Designing a minibinder against a Cellulosilyticum phage protein

The starting design is a helical minibinder of 81 residues, modelled lying across the strands and neighbouring loops of a phage protein from Cellulosilyticum. All structures and outcomes here are computed, and experiments might show something different.

Target sequence, possibly a single domain of the protein: MINELMIGISQALDATFSDVEIHTDQIKQGLVEPCFFIMLLIPSQEQVLGPRFYRENTFDIHYFPKTDNTSEINDVADKLMNTLEYIKFDGGLLRGTKMHSETVAGVLHFFVDYNFHTIKDTITNPYMEQLKVKGKVRNSE

Starting binder: NGDDEDEEEEELLRRIRRLLKMLTVYGYYPEKYAEEFFPDMPRDKSPESFARIRRSLTPEQKANAEALAAEFERLVAELEQ

Structure prediction before any mutation:
Amino acid sequence: MINELMIGISQALDATFSDVEIHTDQIKQGLVEPCFFIMLLIPSQEQVLGPRFYRENTFDIHYFPKTDNTSEINDVADKLMNTLEYIKFDGGLLRGTKMHSETVAGVLHFFVDYNFHTIKDTITNPYMEQLKVKGKVRNSE
Amino acid sequence: NGDDEDEEEEELLRRIRRLLKMLTVYGYYPEKYAEEFFPDMPRDKSPESFARIRRSLTPEQKANAEALAAEFERLVAELEQ
């Protein structure tokens, strides 16, 4: 699921920012500006009563600008608000929430949540769980 | 020609600025140096955001941050010579 969120974010960024590299693992001294770096932050998990669990997934999307000016950073921040509003996830779209940004030392830090609920197997009717597995296989494209 | 020291200083400053940018991504923000090297850029990162980022790092990212910090301090010392 986390890797799928990373892919969805990267696909949305690629669609809007065609010549900007996207990194997810480490920042190397040889990085070429402009670029993005996507980091998953430690979740602040909230439990929902009953059979559902709420998954909080906060991402810090960093932009290393081509120039050292505020205008470029503001333009990118504005575009990110629209670009990351919906990403592809689990065969559909997942909405980004709680968007905000900070600029530190010339790097844009753009924060967005992609949250979803899950159902534990031990609470799910076995027949319904079997349908979910078949449905995911049939909806995988 | 004649003023190779100016060009070397400019390159040193560029590398220091890049290392500082990389460090902030890992949640390491030497506030004193940020004012010195990016005086015209806005600052609005909260101390809570820095702490959350640092807690989110993998062991490999922590090691990378330590290496970047060591290189940053080495270059700053060279600049102040």
């Amino acid at each position: 699921m986390i890797n799928e969120l990373m892919i969805g974010i990267s696909q949305a960024l690629d669609a809007t920012f065609s010549d900007v590299e996207i990194h997810t693992d480490q920042i190397k001294q040889g990085l070429v500006e402009p670029c993005f770096f996507i980091m998953l932050l430690i979740p602040s998990q909230e439990q929902v009563l009953g059979p559902r669990f709420y998954r909080e997934n906060t991402f810090d999307i960093h932009y290393f600008p081509k120039t050292d000016n505020t205008s470029e950073i503001n333009d990118v921040a504005d575009k990110l608000m629209n670009t990351l509003e919906y990403i592809k996830f689990d065969g559909g779209l997942l909405r980004g929430t709680k968007m905000h940004s900070e600029t530190v030392a010339g790097v844009l830090h753009f924060f967005v949540d992609y949250n979803f609920h899950t159902i534990k197997d031990t609470i799910t009717n076995p027949y319904m769980e079997q349908l979910k597995v078949k449905g995911k296989v049939r909806n995988s494209e | 020609n004649g003023d190779d020291e100016d060009e070397e200083e400019e390159e040193l400053l560029r590398r220091i600025r890049r290392l500082l940018k990389m460090l902030t991504v890992y949640g390491y923000y030497p506030e004193k140096y940020a004012e010195e090297f990016f005086p015209d850029m806005p600052r609005d990162k909260s101390p809570e955001s820095f702490a959350r980022i640092r807690r989110s790092l993998t062991p490999e990212q922590k090691a990378n941050a330590e290496a970047l910090a060591a290189e940053f301090e080495r270059l700053v010392a060279e600049l102040e010579q």

The binder's first helix sets Met22, Val25 and Tyr26 against a largely nonpolar patch that includes the target's Ile27, Phe37, Met39 and Phe64, while its Lys21 forms salt bridges with target Glu33 and Asp68. A long binder loop follows the target from Glu102 to Gly106. The third helix rests near target Leu41 and Ile42, and the fourth near target Gln26 and Gln29. Each candidate is compared with the baseline, the best design up to that point.

1. R18F seems not to matter for predicted binding. Arg18, in the first helix, hydrogen bonds to the target backbone at Gln29 and Leu31. Phenylalanine instead lies against target Leu31, Glu33 and Phe64, so the new surface contact may offset the lost hydrogen bonds. The baseline keeps arginine.

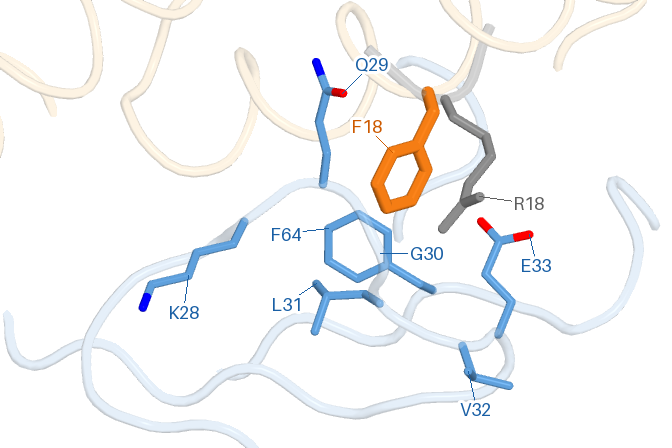
R18F near target Gln29, Leu31, Glu33 and Phe64, with the old side chain gray, the new one orange and target residues blue. The close-ups each come from a single predicted structure, whose polar contacts are dashed; only those that persist from model to model count as bonds in the text.

2. Binding-wise, the R43Q variant is predicted to be improved. Arg43, in the long loop, only grazes target Thr103, whereas glutamine hydrogen bonds to the backbone of target Ala105. The shorter, neutral amide probably suits this exposed backbone better. Binder Met41 also shifts from target Gly106 to Asp68. This candidate becomes the baseline.

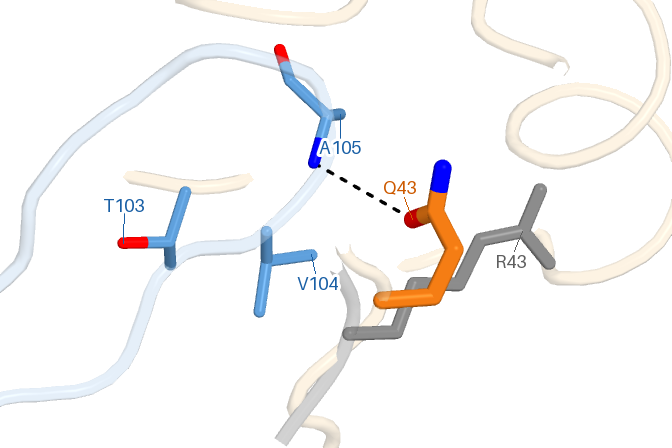
R43Q beside target Thr103, Val104 and Ala105.

3. For S56N, the predicted outcome is a loss of affinity. Ser56, in the third helix, touches target Leu41 and hydrogen bonds to the backbone of target Ile42. Asparagine keeps the former contact only, and nearby binder Arg52 loses its hold on target Thr58. The larger side chain may disturb a close fit, and serine stays.

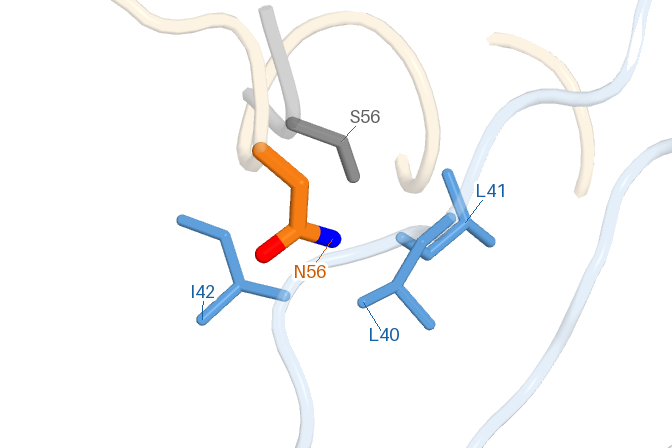
S56N beside target Leu40, Leu41 and Ile42.

4. K45R, placed in the baseline, leaves modelled binding about where it was. In the current model, loop residue Lys45 merely brushes target Val104, and arginine does no more with target Glu102. Neither positive side chain seems to contribute much, and the change is set aside.

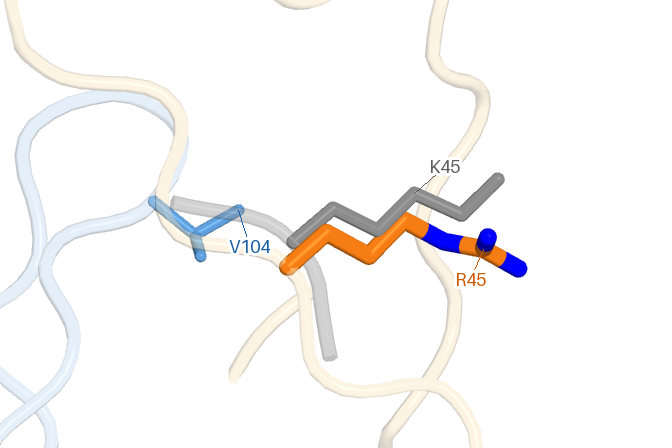
K45R near target Val104.

5. The variant with M22E, S49D and Q61R gives a large loss of predicted affinity. It cannot be placed reliably on the target, so only the old contacts offer clues. Met22 nestles against target Ile27 and Leu31, an awkward setting for a charge. Ser49 hydrogen bonds to target Glu102, which aspartate could repel, and Gln61 bonds to the backbone of target Asp25. Any of the changes could be responsible, and none is kept.

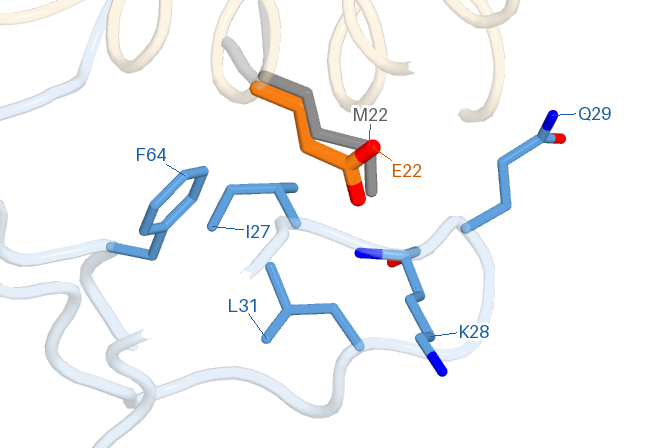
M22E near target Ile27, Lys28, Gln29 and Leu31, with the variant laid onto the baseline's pose.

6. S56K seems to hurt predicted binding severely. Lysine lies against target Leu41 and Ile42 but, like asparagine, lacks serine's hydrogen bond to the Ile42 backbone. Farther away, binder Tyr26, Gln61 and Asn64 lose their bonds to the target backbone at Asp25 and Ile27. Both replacements suggest that this spot suits a small hydroxyl side chain, and Ser56 remains.

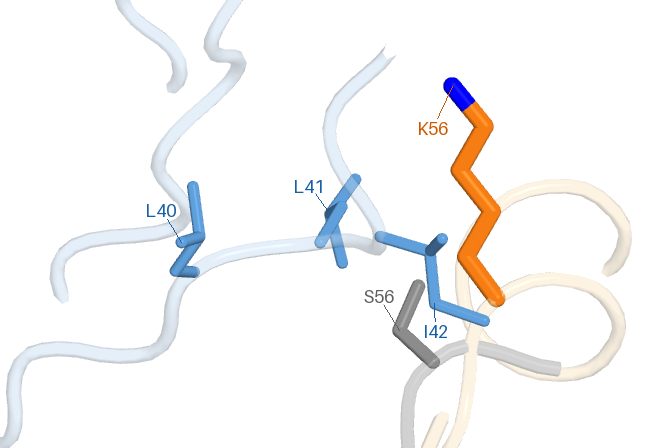
S56K beside target Leu40, Leu41 and Ile42.

7. In binding, the candidate with D44N, K45Y and N64H is predicted to be improved. Asn44 keeps the backbone-to-backbone hydrogen bond with target Thr103 while removing a negative charge beside target Glu102. Tyr45 settles against target Val104, which lysine hardly reached. In the fourth helix, His64 gives up asparagine's bond to the backbone of target Ile27, but bonds to target Gln26 and touches both residues. Each could help, though their shares cannot be separated. All three enter the baseline.

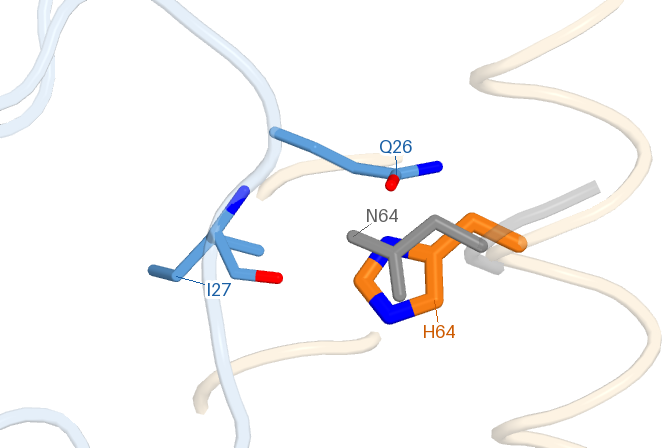
N64H beside target Gln26 and Ile27.

8. For L68A, the predicted outcome is essentially no change in affinity. Leu68, in the fourth helix, leans on target Gln29, and alanine makes no lasting contact. A leucine against this polar loop residue apparently adds little. The baseline is unchanged.

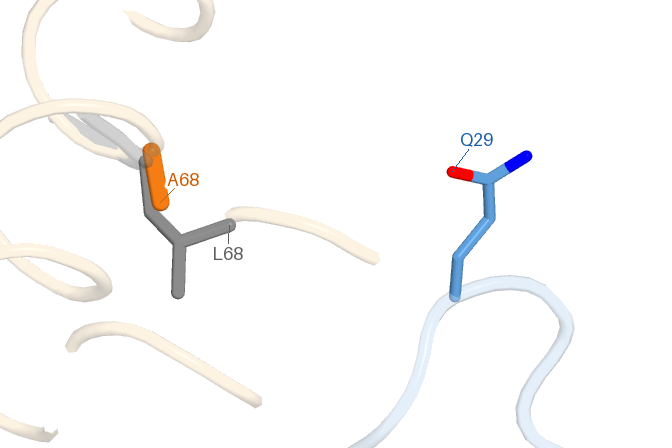
L68A near target Gln29.

9. F38M, F50M and I53V together shift modelled binding unfavorably. In the long loop, Met38 still touches target Ala105 but loses phenylalanine's contact with target Asp68. In the third helix, Met50 keeps target Val104 and His109 as neighbours, and Val53 keeps target Leu41. Binder Lys21 also loses its salt bridge to target Glu33. Smaller side chains may fill the interface less well, but no single change can be blamed, and all are dropped.

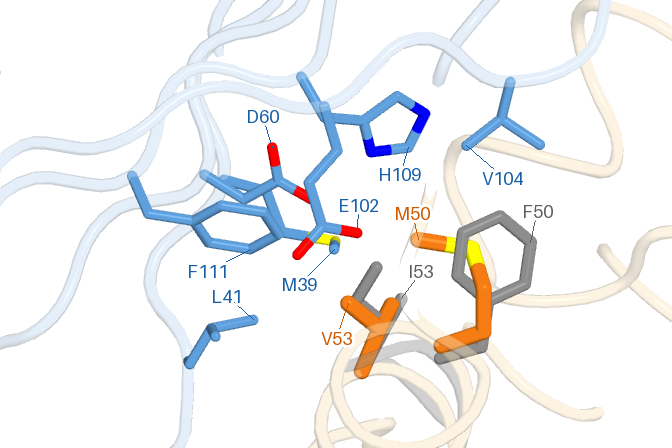
I53V and F50M near target Met39, Leu41, Val104 and His109.

10. The variant with K21Y, F50E and L68Y shows a steep drop in predicted affinity. No dependable bound arrangement emerges. Tyrosine cannot reproduce the salt bridges from Lys21 to target Glu33 and Asp68, and glutamate puts a charge where Phe50 covers target Val104 and His109. Either could be costly, as could extra bulk at binder position 68, beside target Gln29. The baseline stands.

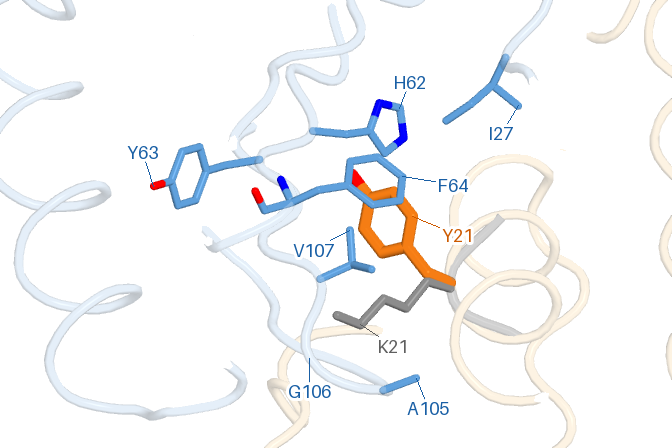
K21Y near target Phe64, Ala105 and Val107, with the variant laid onto the baseline's pose.

11. K21L, S46T and R52H together seem to hurt predicted binding greatly. The bound position is again uncertain. Leucine removes the charge of Lys21, and histidine is probably too short to reproduce the hydrogen bonds from Arg52 to target Thr58 and the Ile42 backbone. Ser46 bonds to target Glu102 through its own backbone, which threonine could in principle do too. The cause is not isolated, and nothing is carried forward.

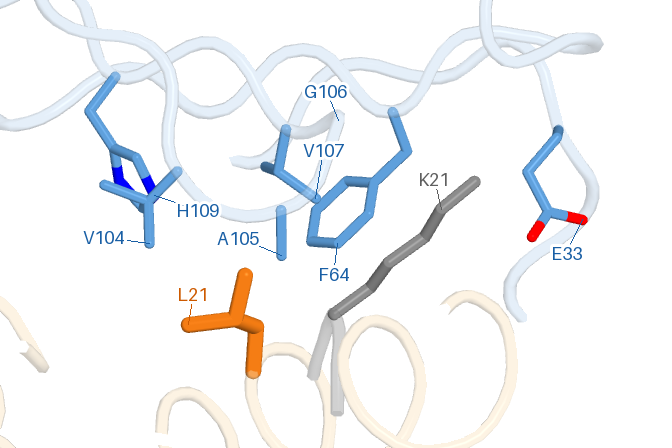
K21L near target Glu33, Phe64 and Val107.

12. Binding-wise, the S46H variant is predicted to be about unchanged. Histidine preserves the hydrogen bond from this loop position's backbone to target Glu102, which plausibly explains why the side chain matters little. Binder Arg52 loses its bond to target Ile42 without an evident cost. Serine is retained.

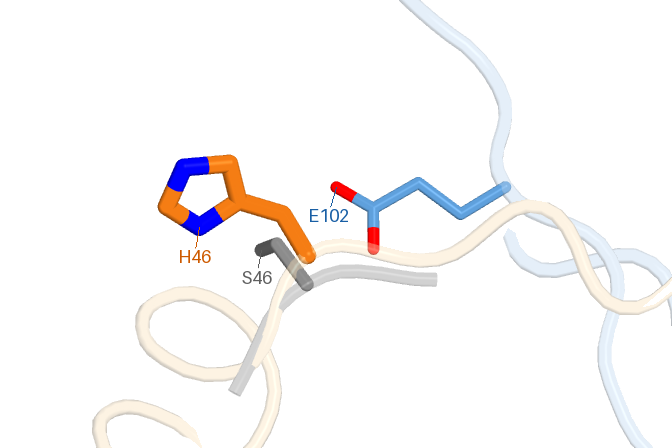
S46H beside target Glu102.

13. For L19I, the predicted outcome is no real change in affinity. Leu19, in the first helix, touches target Gln29, while isoleucine has no persistent partner. As with L68A, nonpolar contact with this glutamine looks dispensable. The baseline keeps leucine.

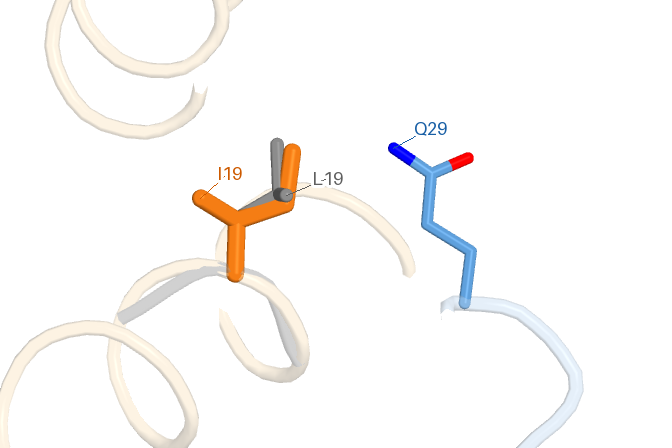
L19I near target Gln29.

14. R18W, M22W and Y26W, added to the baseline, leave modelled binding much as it was. Trp18 trades a hydrogen bond to the backbone of target Leu31 for surface contact with that residue. Trp22 leaves target Lys28 and Gln29 for Leu31, Phe37 and Phe64, keeping Ile27. Trp26 keeps target Met39 and exchanges Ile27 for Phe37. The patch seems to accommodate large rings without rewarding them overall, and they are not adopted.

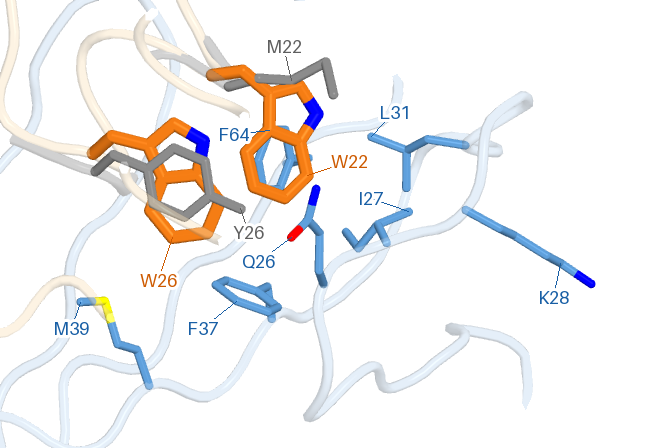
M22W and Y26W near target Ile27, Leu31, Phe37, Met39 and Phe64.

15. The variant with F38M, Q43E and N44D loses predicted affinity. Met38 again lacks the contact with target Asp68. Glu43 loses glutamine's hydrogen bond to the backbone of target Ala105, while Asp44 keeps its backbone pairing with target Thr103. Added negative charge may be unwelcome near target Glu102. However, the salt bridge from binder Lys21 to target Glu33 disappears, as in the earlier F38M candidate, so methionine is also a suspect. The baseline stays.

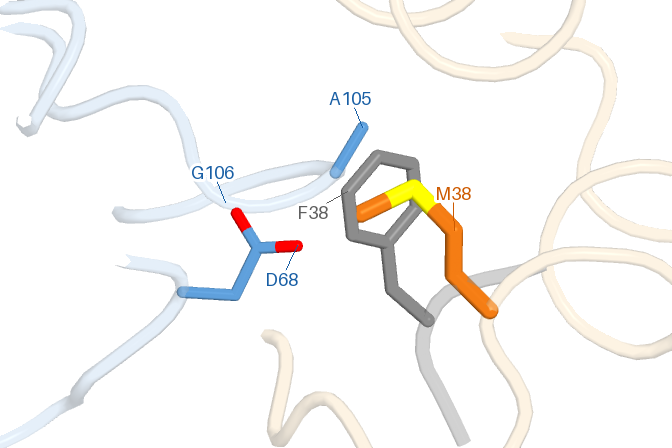
F38M near target Asp68, Ala105 and Gly106.

16. V25I, P42A and L68M together seem not to matter for predicted binding. Ile25 keeps valine's contacts with target Phe37, His62 and Phe64 and also reaches Ile27. Ala42 replaces proline's contact with target Thr70 with a hydrogen bond from its own backbone, and Met68 lets go of target Gln29. These exchanges may be minor or may cancel out, and none is kept.

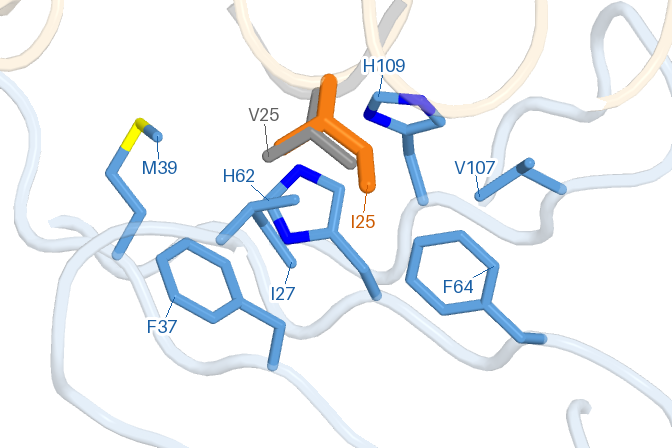
V25I near target Ile27, Phe37, His62 and Phe64.

The best design is candidate 7, carrying R43Q, D44N, K45Y and N64H. Its predicted binding is far better than that of the starting design, and its interface is modelled with confidence.

Final binder: NGDDEDEEEEELLRRIRRLLKMLTVYGYYPEKYAEEFFPDMPQNYSPESFARIRRSLTPEQKAHAEALAAEFERLVAELEQ

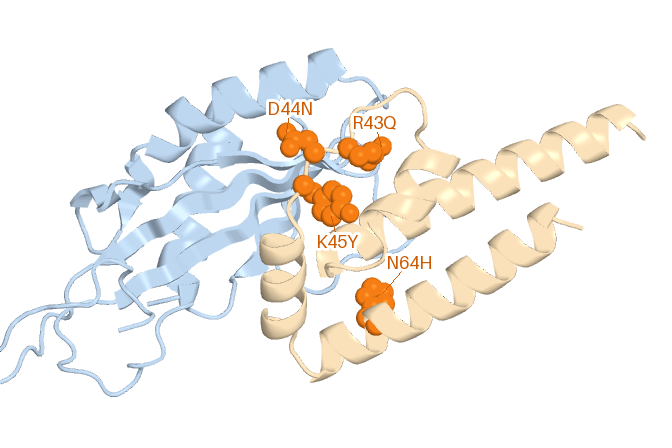
The whole final complex, with the target pale blue, the binder pale orange and the side chains that differ from the start as orange spheres.

Against this target, the predictions favor nonpolar side chains at binder positions 22, 25 and 26, covering the patch around target Ile27, Phe37, Met39 and Phe64, with no evident reward for extra bulk. The clearest single preferences are Gln43 and Ser56, whose neutral polar side chains bond to the target backbone at Ala105 and Ile42. Asn44, Tyr45 and His64 are favored as a set, meeting target Thr103, Val104 and Gln26 respectively.

With less certainty, because the changes came in groups, the predictions also favor keeping binder Lys21 by target Glu33 and Asp68, Arg52 by target Thr58, and phenylalanine at binder positions 38 and 50. Binder positions 18, 19, 46 and 68 appear more forgiving. The models argue against larger side chains at binder position 56 and, more tentatively, against acidic residues near target Glu102 or on the nonpolar surfaces covered by binder Met22 and Phe50.